How does an antibody grip a surface where greasy side chains, charged groups and bare backbone lie side by side? Each asks for different chemistry, and covering one can mean stripping water from its neighbour. That is the problem at this site on a polymerase beta nucleotidyltransferase domain-containing protein from the PVC group.

Target sequence: MKDIIEKIKTAICDLEKTNGNILVFALFLREGLFDKWDIIVAASWLDSKKMDDYKIISSEIQKVLNDSEFLQFSRIVILDQDDPVVSFLQNLKTIKNGSYQEFSGEVLSNQFGFTIKRAYLLRSQKIDKTSSN

Starting antibody Fv: VH: DVQLQESGPSLVKPSQTLSLTCSVTGDSVASGSWSWIRKFPGNRLEYMGYVNFGGATYYNPSLKSRISITRDTSKNQYYLDLNSVTTEDTATYYCANGDLVYWGQGTLVTVSA VL: DIVLTQSPATLSVTPGNSVSLSCRASQSIMNSLHWYQQKSHESPRLLIKYASTLHSGIPSRFSGSGSGTDFTLSINSVETEDFGMYFCQQSSNYPVTFGGGTKLEIK

Predicted complex (target, then binder):
């Protein structure tokens, strides 16, 4: 998992260079998955209802992972900026560059009302929507 | 609310390719993982494989190179191709999501001369 | 492949009585065992996930127990709508496998 996280950090940086800042990027191991990870992502340039936006994320992840690593991920969850999960993760820990934070499932499961076994938070930041115009 | 619906022929001749479509509503094929399962006469269930949100696939080794699972994200559909079928491939075929929580109604495919 | 062995193959019960269905794995799968109901002409319906967690919308008369290799589905006070096939399914190892099923029928 550590090697996969380093590869995903590269994908996150490339996504930000091309599209703009990412508010939240996390990997959740949820109960009910076959030891597979969900990619949790939020940004002002992502819309949970646009199919092409999922492809933007999946193509960049697929570029940095080999096939066996990529099969460890089961889905992408795009969160809209106003989703309570986004603000919760932003307040839990700020992560802007080069680091990540592992969280136990207990911390997250109590907040979300469903079981999360493990999580990694790779990006977590608040961006002023009007400051970069 | 996720719904899955299988479609395709109910009769296929031996040695031909069995081709099925799963139409998905209430969720995006581009965002998740999607499975095929079959149930033989006599109530034996077999997991066939899945395709993930990026198009990577896993196939049951029992099906080896006979199986192909593909998708068309613009139509929100994914597909099963099973090559070189025999009468032993007669089964009810189900599509389902990756967690096997949401299942289609199933479609019976008979392989007969 | 992990083999799941269900017993008995058929279980006859009078409505109102309680039953237990067995599933045994050929090797340890910890708690990665799930239970489905399938009635005639219907798709499988998830009842219990991860050995003991009741799926949303499933009546509390259904419960699951066990870990490792031995698992049990219990139905407390069987109702007439409960008759049908019951399958266990493991998600510990690929390929995903299913048990051979137990038919629950009216006595």
């Amino acid at each position: 998992m550590k090697d996969i996280i380093e590869k995903i950090k590269t994908a996150i940086c490339d996504l930000e260079k091309t599209n703009g800042n990412i508010l939240v990027f996390a990997l959740f191991l949820r109960e009910g998955l076959f030891d597979k990870w969900d990619i949790i992502v939020a940004a002002s340039w992502l819309d949970s209802k646009k199919m092409d936006d999922y492809k933007i994320i999946s193509s960049e992840i697929q570029k940095v992972l080999n096939d066996s690593e990529f099969l460890q991920f089961s889905r992408i969850v795009i969160l809209d900026q106003d989703d309570p999960v986004v603000s919760f993760l932003q307040n839990l820990k700020t992560i802007k560059n080069g680091s990540y934070q592992e969280f136990s499932g207990e911390v997250l499961s109590n907040q979300f009302g469903f079981t999360i076994k493990r999580a990694y938070l790779l990006r977590s930041q608040k961006i002023d929507k009007t400051s970069s115009n | 609310d996720v719904q899955l619906q299988e479609s395709g022929p109910s009769l296929v001749k031996p040695s031909q390719t069995l081709s099925l479509t799963c139409s998905v509503t209430g969720d995006s094929v581009a965002s998740g993982s999607w499975s095929w399962i079959r149930k033989f006469p006599g109530n034996r269930l077999e997991y066939m494989g899945y395709v993930n949100f990026g198009g990577a696939t896993y196939y049951n080794p029992s099906l080896k190179s006979r199986i192909s699972i593909t998708r068309d994200t613009s139509k929100n559909q994914y597909y099963l191709d099973l090559n070189s079928v025999t009468t032993e491939d007669t089964a009810t075929y189900y599509c389902a999501n990756g967690d096997l929580v949401y299942w289609g109604q199933g479609t019976l495919v008979t392989v007969s001369a | 492949d992990i083999v799941l062995t269900q017993s008995p193959a058929t279980l006859s019960v009078t409505p109102g009585n309680s039953v237990s269905l067995s599933c045994r794995a050929s090797q340890s799968i910890m708690n990665s065992l799930h239970w489905y109901q399938q009635k005639s002409h219907e798709s499988p319906r998830l009842l219990i996930k991860y050995a003991s967690t009741l799926h949303s919308g499933i009546p509390s008369r259904f419960s699951g127990s066990g870990s490792g290799t031995d698992f049990t589905l219990s139905i407390n006070s069987v109702e007439t709508e409960d008759f049908g096939m019951y399958f266990c399914q493991q998600s510990s190892n690929y390929p995903v496998t299913f048990g051979g099923g137990t038919k629950l029928e009216i006595k």

Every structure and outcome here is a computer model's assessment of the interface, not a laboratory measurement. Residues are numbered sequentially along each chain, without a standard antibody scheme. Each mutant is compared with the parent, meaning the best design up to that point.

The first mutant, heavy-chain N52K+A56V, is predicted to weaken binding severely. In the parent, both CDR-H2 residues face a target helix: N52 rests against target F70 and hydrogen-bonds to its backbone, while A56 touches target F70 and L71. With lysine and valine in their places, the antibody cannot be positioned reliably on the target. The larger side chains may crowd the helix, but their effects cannot be separated.

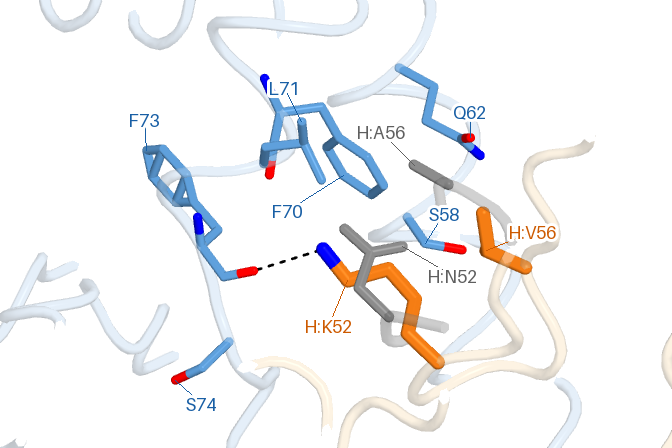
Heavy-chain N52K+A56V, with old side chains in gray, new ones in orange, and target residues including F70 and L71 in blue. Each close-up shows one of several predicted models, with close polar atoms joined by dashes; the discussion ignores those that don't recur across predictions.

Light-chain Y94F is predicted to be very harmful. The CDR-L3 tyrosine lies against target F34 and K36, and the phenylalanine version yields no trustworthy complex. Since the ring survives, the hydroxyl appears to matter. It has no modelled hydrogen bond to the target, however, so the contacts do not explain why.

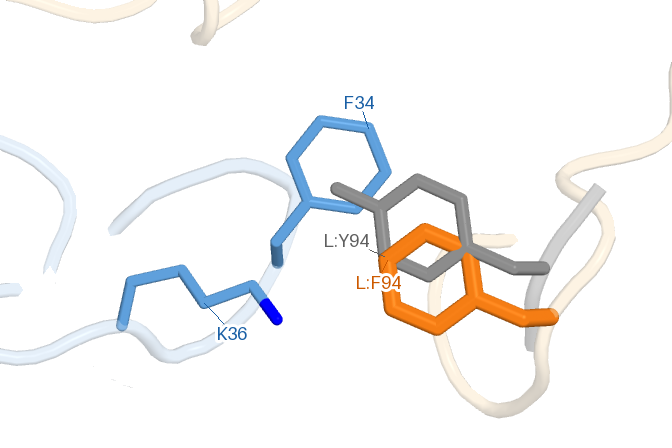
Light-chain Y94F beside target F34 and K36.

With heavy-chain S33A, the modelled interface deteriorates sharply. This CDR-H1 serine hydrogen-bonds to the backbone of target S74 through both its own backbone and its side chain. Alanine lacks the hydroxyl, and the mutant's placement becomes uncertain. The side-chain bond probably helps hold the backbones in register.

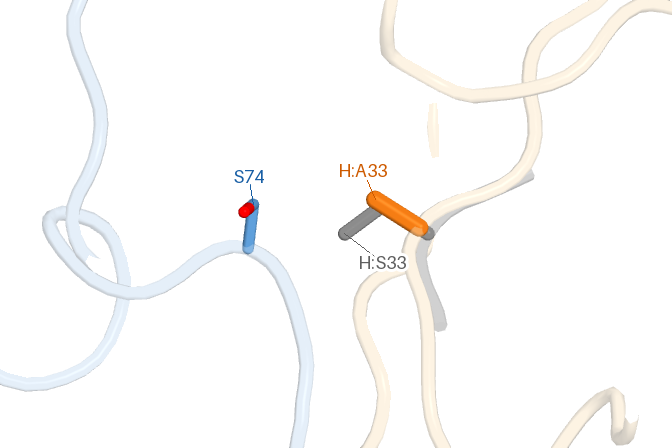
Heavy-chain S33A opposite target S74.

Heavy-chain N52L + light-chain Y94F is predicted to weaken binding greatly. Leucine is close to asparagine in size, but its side chain cannot hydrogen-bond to the backbone of target F70. Phenylalanine again removes the hydroxyl near target F34 and K36, and no dependable binding mode emerges. Y94F does that alone, so we learn only that leucine fails to rescue it.

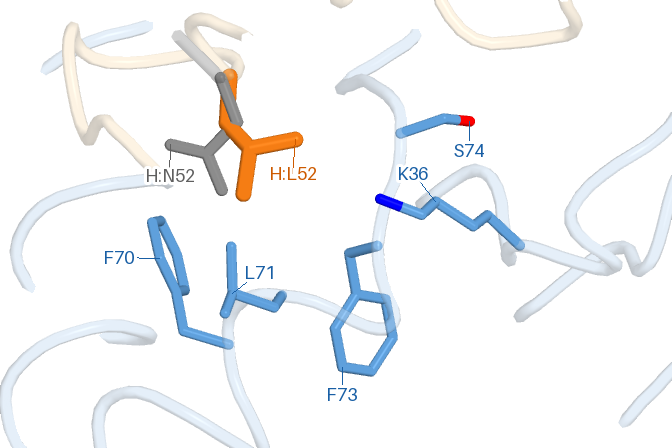
Heavy-chain N52L near target F70, L71, F73 and S74.

Heavy-chain S31T is predicted to be helpful, and this mutant becomes the parent. Threonine preserves the CDR-H1 serine's contact with target Y54 and its backbone pairing with target I76. Elsewhere, heavy-chain D27 gains a salt bridge to target R75 and light-chain L46 reaches target L33, while some packing against target E31, K36 and K55 disappears. The branched side chain may steady the loop and adjust how the antibody sits.

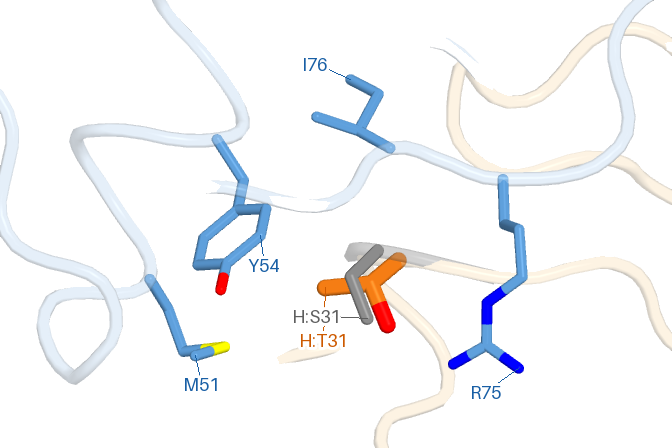
Heavy-chain S31T among target M51, Y54, R75 and I76.

Heavy-chain D99K is predicted to be harmful. In the parent, this CDR-H3 aspartate forms a salt bridge with target R30. Lysine instead puts a positive charge beside the positive arginine. Packing also shifts around target E31 and L33, but the exchange of attraction for repulsion is the simplest explanation.

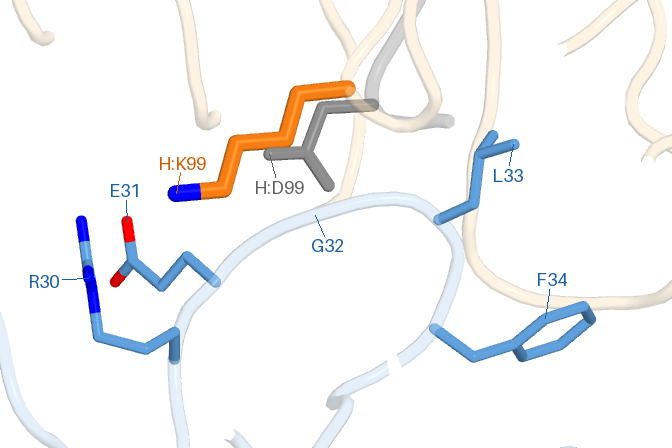
Heavy-chain D99K beside the target stretch from R30 to F34.

The modelled interface improves with light-chain V96P, which is carried forward. Both valine and proline touch target F34, and nearby light-chain Y94 recovers its contact with target K36. Proline remains nonpolar while restricting the backbone, so it may hold CDR-L3 in a shape that suits the target's aromatic ring.

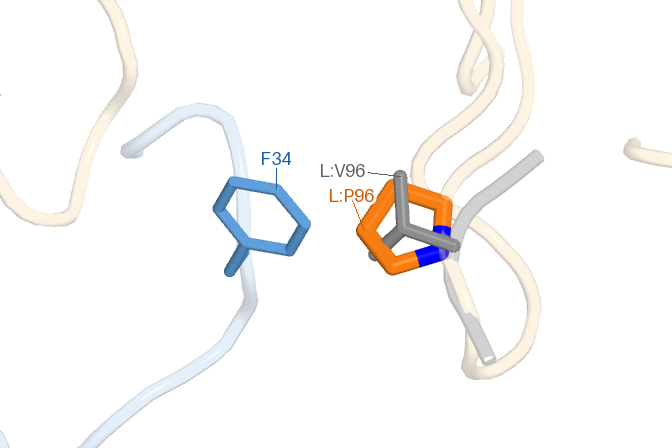
Light-chain V96P against target F34.

Heavy-chain G32A + light-chain S32K is predicted to strengthen binding, and both substitutions join the parent. The CDR-L1 serine has no consistent partner, whereas lysine reaches target D35 to form a salt bridge. In CDR-H1, alanine only grazes target S74 and R75, just as glycine does. The heavy chain also gains contacts elsewhere, with target G32, K55 and L71. The new charge pair is an appealing explanation, but neither substitution is tested alone.

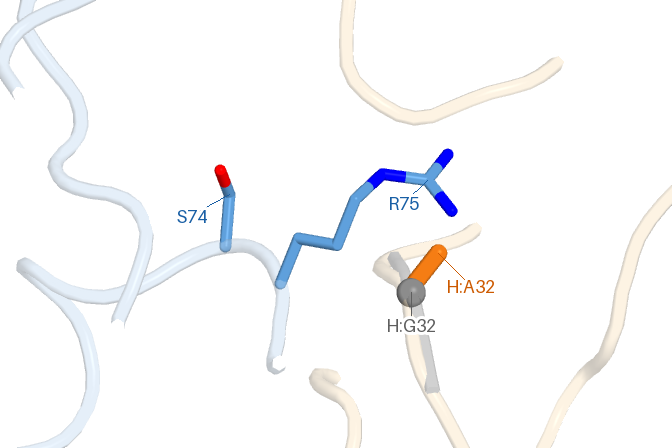
Heavy-chain G32A near target S74 and R75.

Heavy-chain G54A is predicted to weaken binding. The CDR-H2 glycine makes only glancing contact with target S58, Q62 and F70. Alanine presses against F70, but heavy-chain N52 loses its hydrogen bond there, along with its packing on target F70 and L71. The added methyl seems to win a contact by displacing a more useful neighbour.

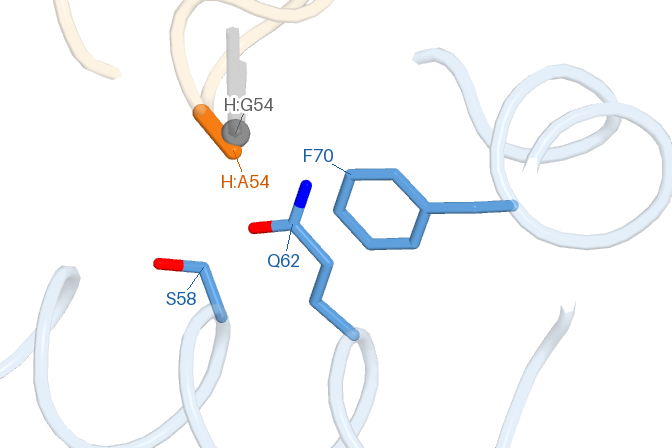
Heavy-chain G54A facing target S58, Q62 and F70.

With heavy-chain N52T + light-chain Y94Q, the modelled interface deteriorates badly. Threonine still touches target F70 and L71, but hydrogen-bonds to the backbone of target F73 instead of F70. Glutamine gives up the tyrosine's packing on target F34 and K36 and finds no lasting replacement. Either the redirected bond or the missing ring could be responsible, as could both.

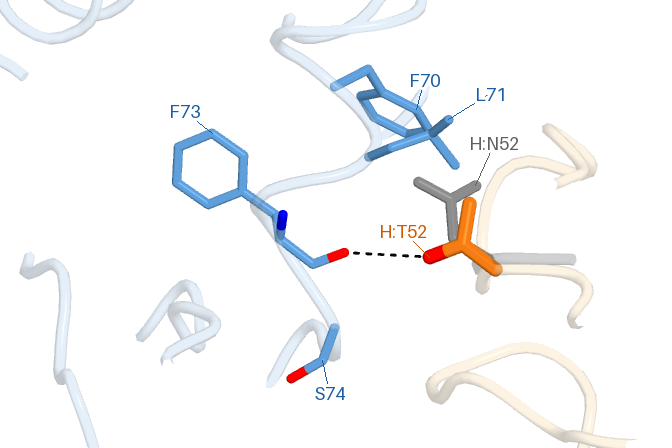
Heavy-chain N52T beside target F70, L71, F73 and S74.

Light-chain H34W+Y94W is predicted to be strongly harmful. In CDR-L1, tryptophan extends the histidine's contact with target L33 to include target G32. In CDR-L3, tryptophan keeps target F34 but loses target K36. Meanwhile, heavy-chain L100 trades target F34 for L33. The bulkier rings may disturb the fit around this target loop, though this mutant alone cannot show which matters more.

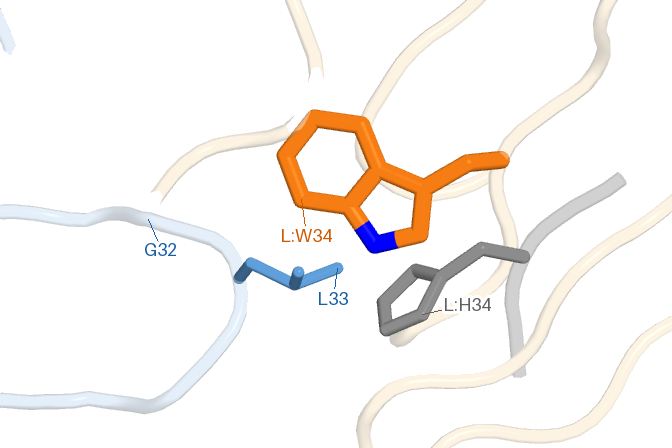
Light-chain H34W next to target G32 and L33.

Heavy-chain A56S+L100F is predicted to weaken binding. Serine retains the alanine's contacts with target F70 and L71, and phenylalanine in CDR-H3 touches target F34 as leucine does. The backbone of heavy-chain G54 even gains a hydrogen bond to target Q62. These contacts do not account for the decline, although a hydroxyl on a greasy patch or an oversized ring could each carry a cost.

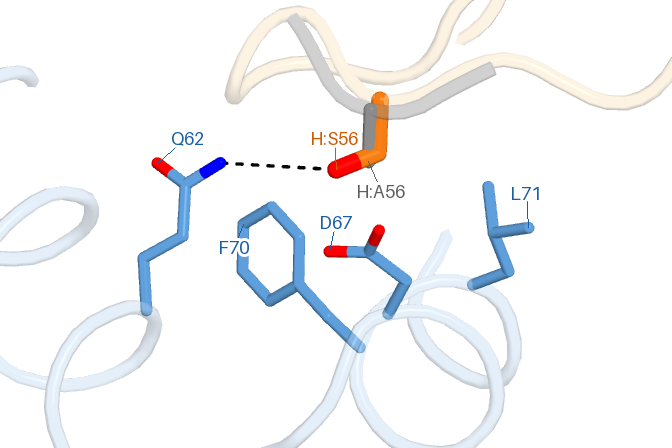
Heavy-chain A56S near target Q62, D67, F70 and L71.

Heavy-chain S28H + light-chain Y50N is predicted to be helpful, and the pair is kept. In CDR-H1, histidine settles against target M51, which serine scarcely reaches. In CDR-L2, asparagine keeps the tyrosine's hydrogen bond to the backbone of target G32, while giving up packing on target G32 and L33 and a bond to target K117. Light-chain K32 now bonds to that same glycine's backbone. The gain could come from the methionine contact, from extra room around the target loop, or from both.

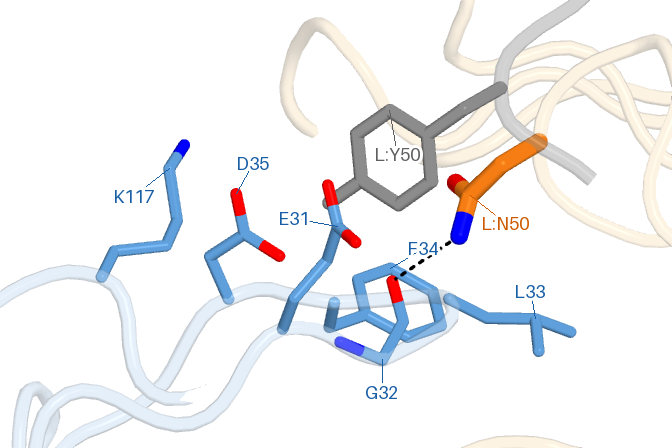
Light-chain Y50N beside target K117 and the target loop from E31 to D35.

Heavy-chain F53Y is predicted to weaken binding drastically. The CDR-H2 phenylalanine nestles among target I39, S58, F70, F73, S74, R75 and I76. Tyrosine loses touch with I39 and R75, and heavy-chain Y50 and N52 lose their hydrogen bonds to the target backbone. This largely nonpolar pocket probably cannot accommodate the hydroxyl without shifting the ring and its neighbours.

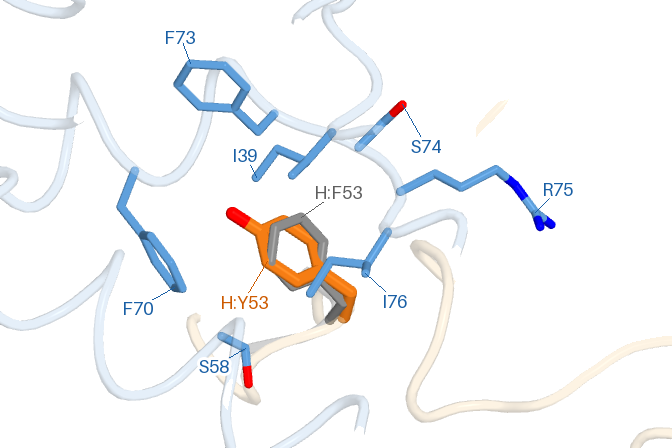
Heavy-chain F53Y among target residues including I39, F70, F73 and I76.

Heavy-chain N52D is predicted to be highly harmful. Aspartate still touches target F70, but loses the hydrogen bond to its backbone and the contact with target L71. Neighbouring heavy-chain Y50 and A56 also lose contacts with this helix. Asparagine can donate a hydrogen bond to a backbone carbonyl, whereas charged aspartate cannot, which likely explains why such a similar shape fares so differently.

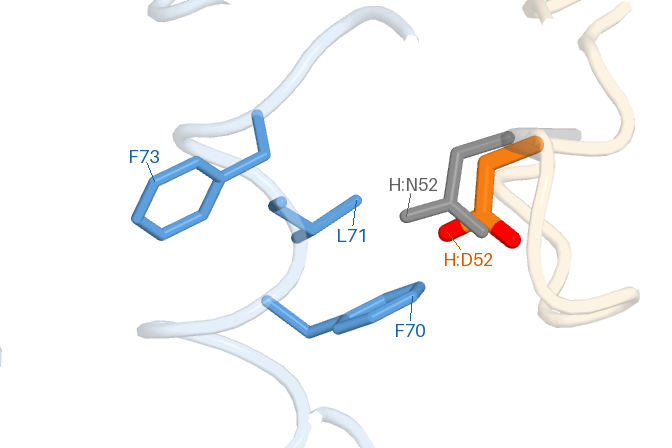
Heavy-chain N52D facing target F70, L71 and F73.

Light-chain H34W on its own is predicted to be harmless, with no clear benefit, so the parent keeps its histidine. Tryptophan again covers target G32 as well as L33. Heavy-chain D99 regains its salt bridge to target R30, but both it and heavy-chain L100 lose contacts with target F34, and the gains and losses appear to cancel. This points to light-chain Y94W as the likelier problem in the earlier double tryptophan mutant, although the parent has changed in between.

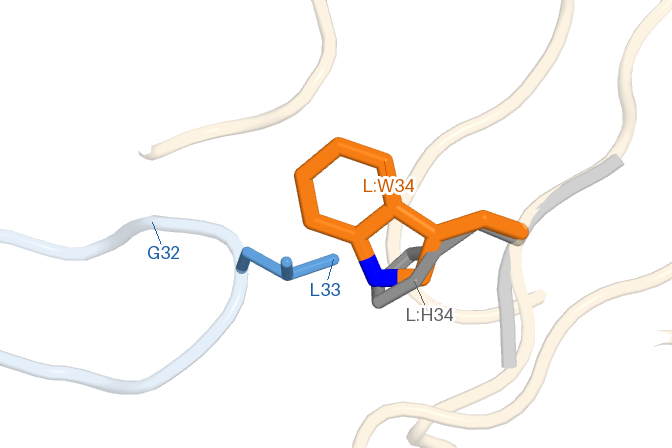
Light-chain H34W alongside target G32 and L33.

The best design overall combines heavy-chain S28H+S31T+G32A with light-chain S32K+Y50N+V96P. Its interface is modelled with confidence and is predicted to be far better than the starting one.

Final sequence: VH: DVQLQESGPSLVKPSQTLSLTCSVTGDHVATASWSWIRKFPGNRLEYMGYVNFGGATYYNPSLKSRISITRDTSKNQYYLDLNSVTTEDTATYYCANGDLVYWGQGTLVTVSA VL: DIVLTQSPATLSVTPGNSVSLSCRASQSIMNKLHWYQQKSHESPRLLIKNASTLHSGIPSRFSGSGSGTDFTLSINSVETEDFGMYFCQQSSNYPPTFGGGTKLEIK

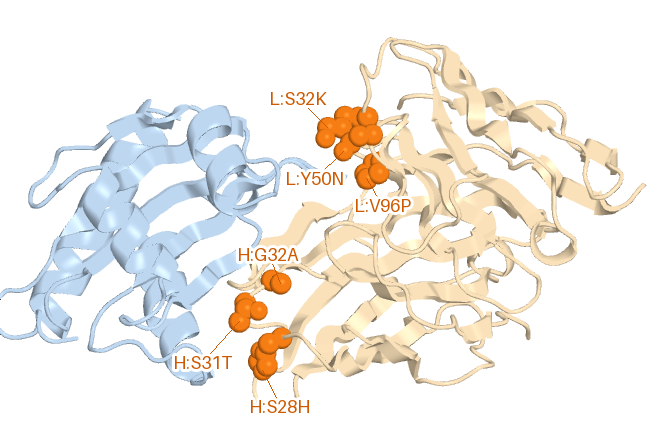
The whole final complex, with the target in pale blue, the antibody in pale orange and the substituted side chains as orange spheres.

What does this target want from a binder? In the heavy chain, the predictions favor phenylalanine at 53, filling the pocket lined by target I39, F70, F73 and I76. Around it they favor small polar side chains that bond to target backbone, namely serine at 33 and asparagine at 52, with glycine at 54 leaving room. Threonine suits heavy-chain 31, and aspartates at 27 and 99 complement nearby target arginines.

In the light chain, the predictions favor tyrosine at 94 and proline at 96 against target F34. Light-chain K32, paired with target D35, also belongs to the favored design, as do light-chain N50 and heavy-chain H28 and A32, although each is supported only as half of a pair. Light-chain 34 tolerates a larger ring without profiting from it.

The changes to avoid, by these predictions, are a positive charge at heavy-chain 99, a hydroxyl on the ring at heavy-chain 53, extra bulk at heavy-chain 54, replacement of light-chain Y94, and loss of the hydrogen-bond donors at heavy-chain 33 and 52.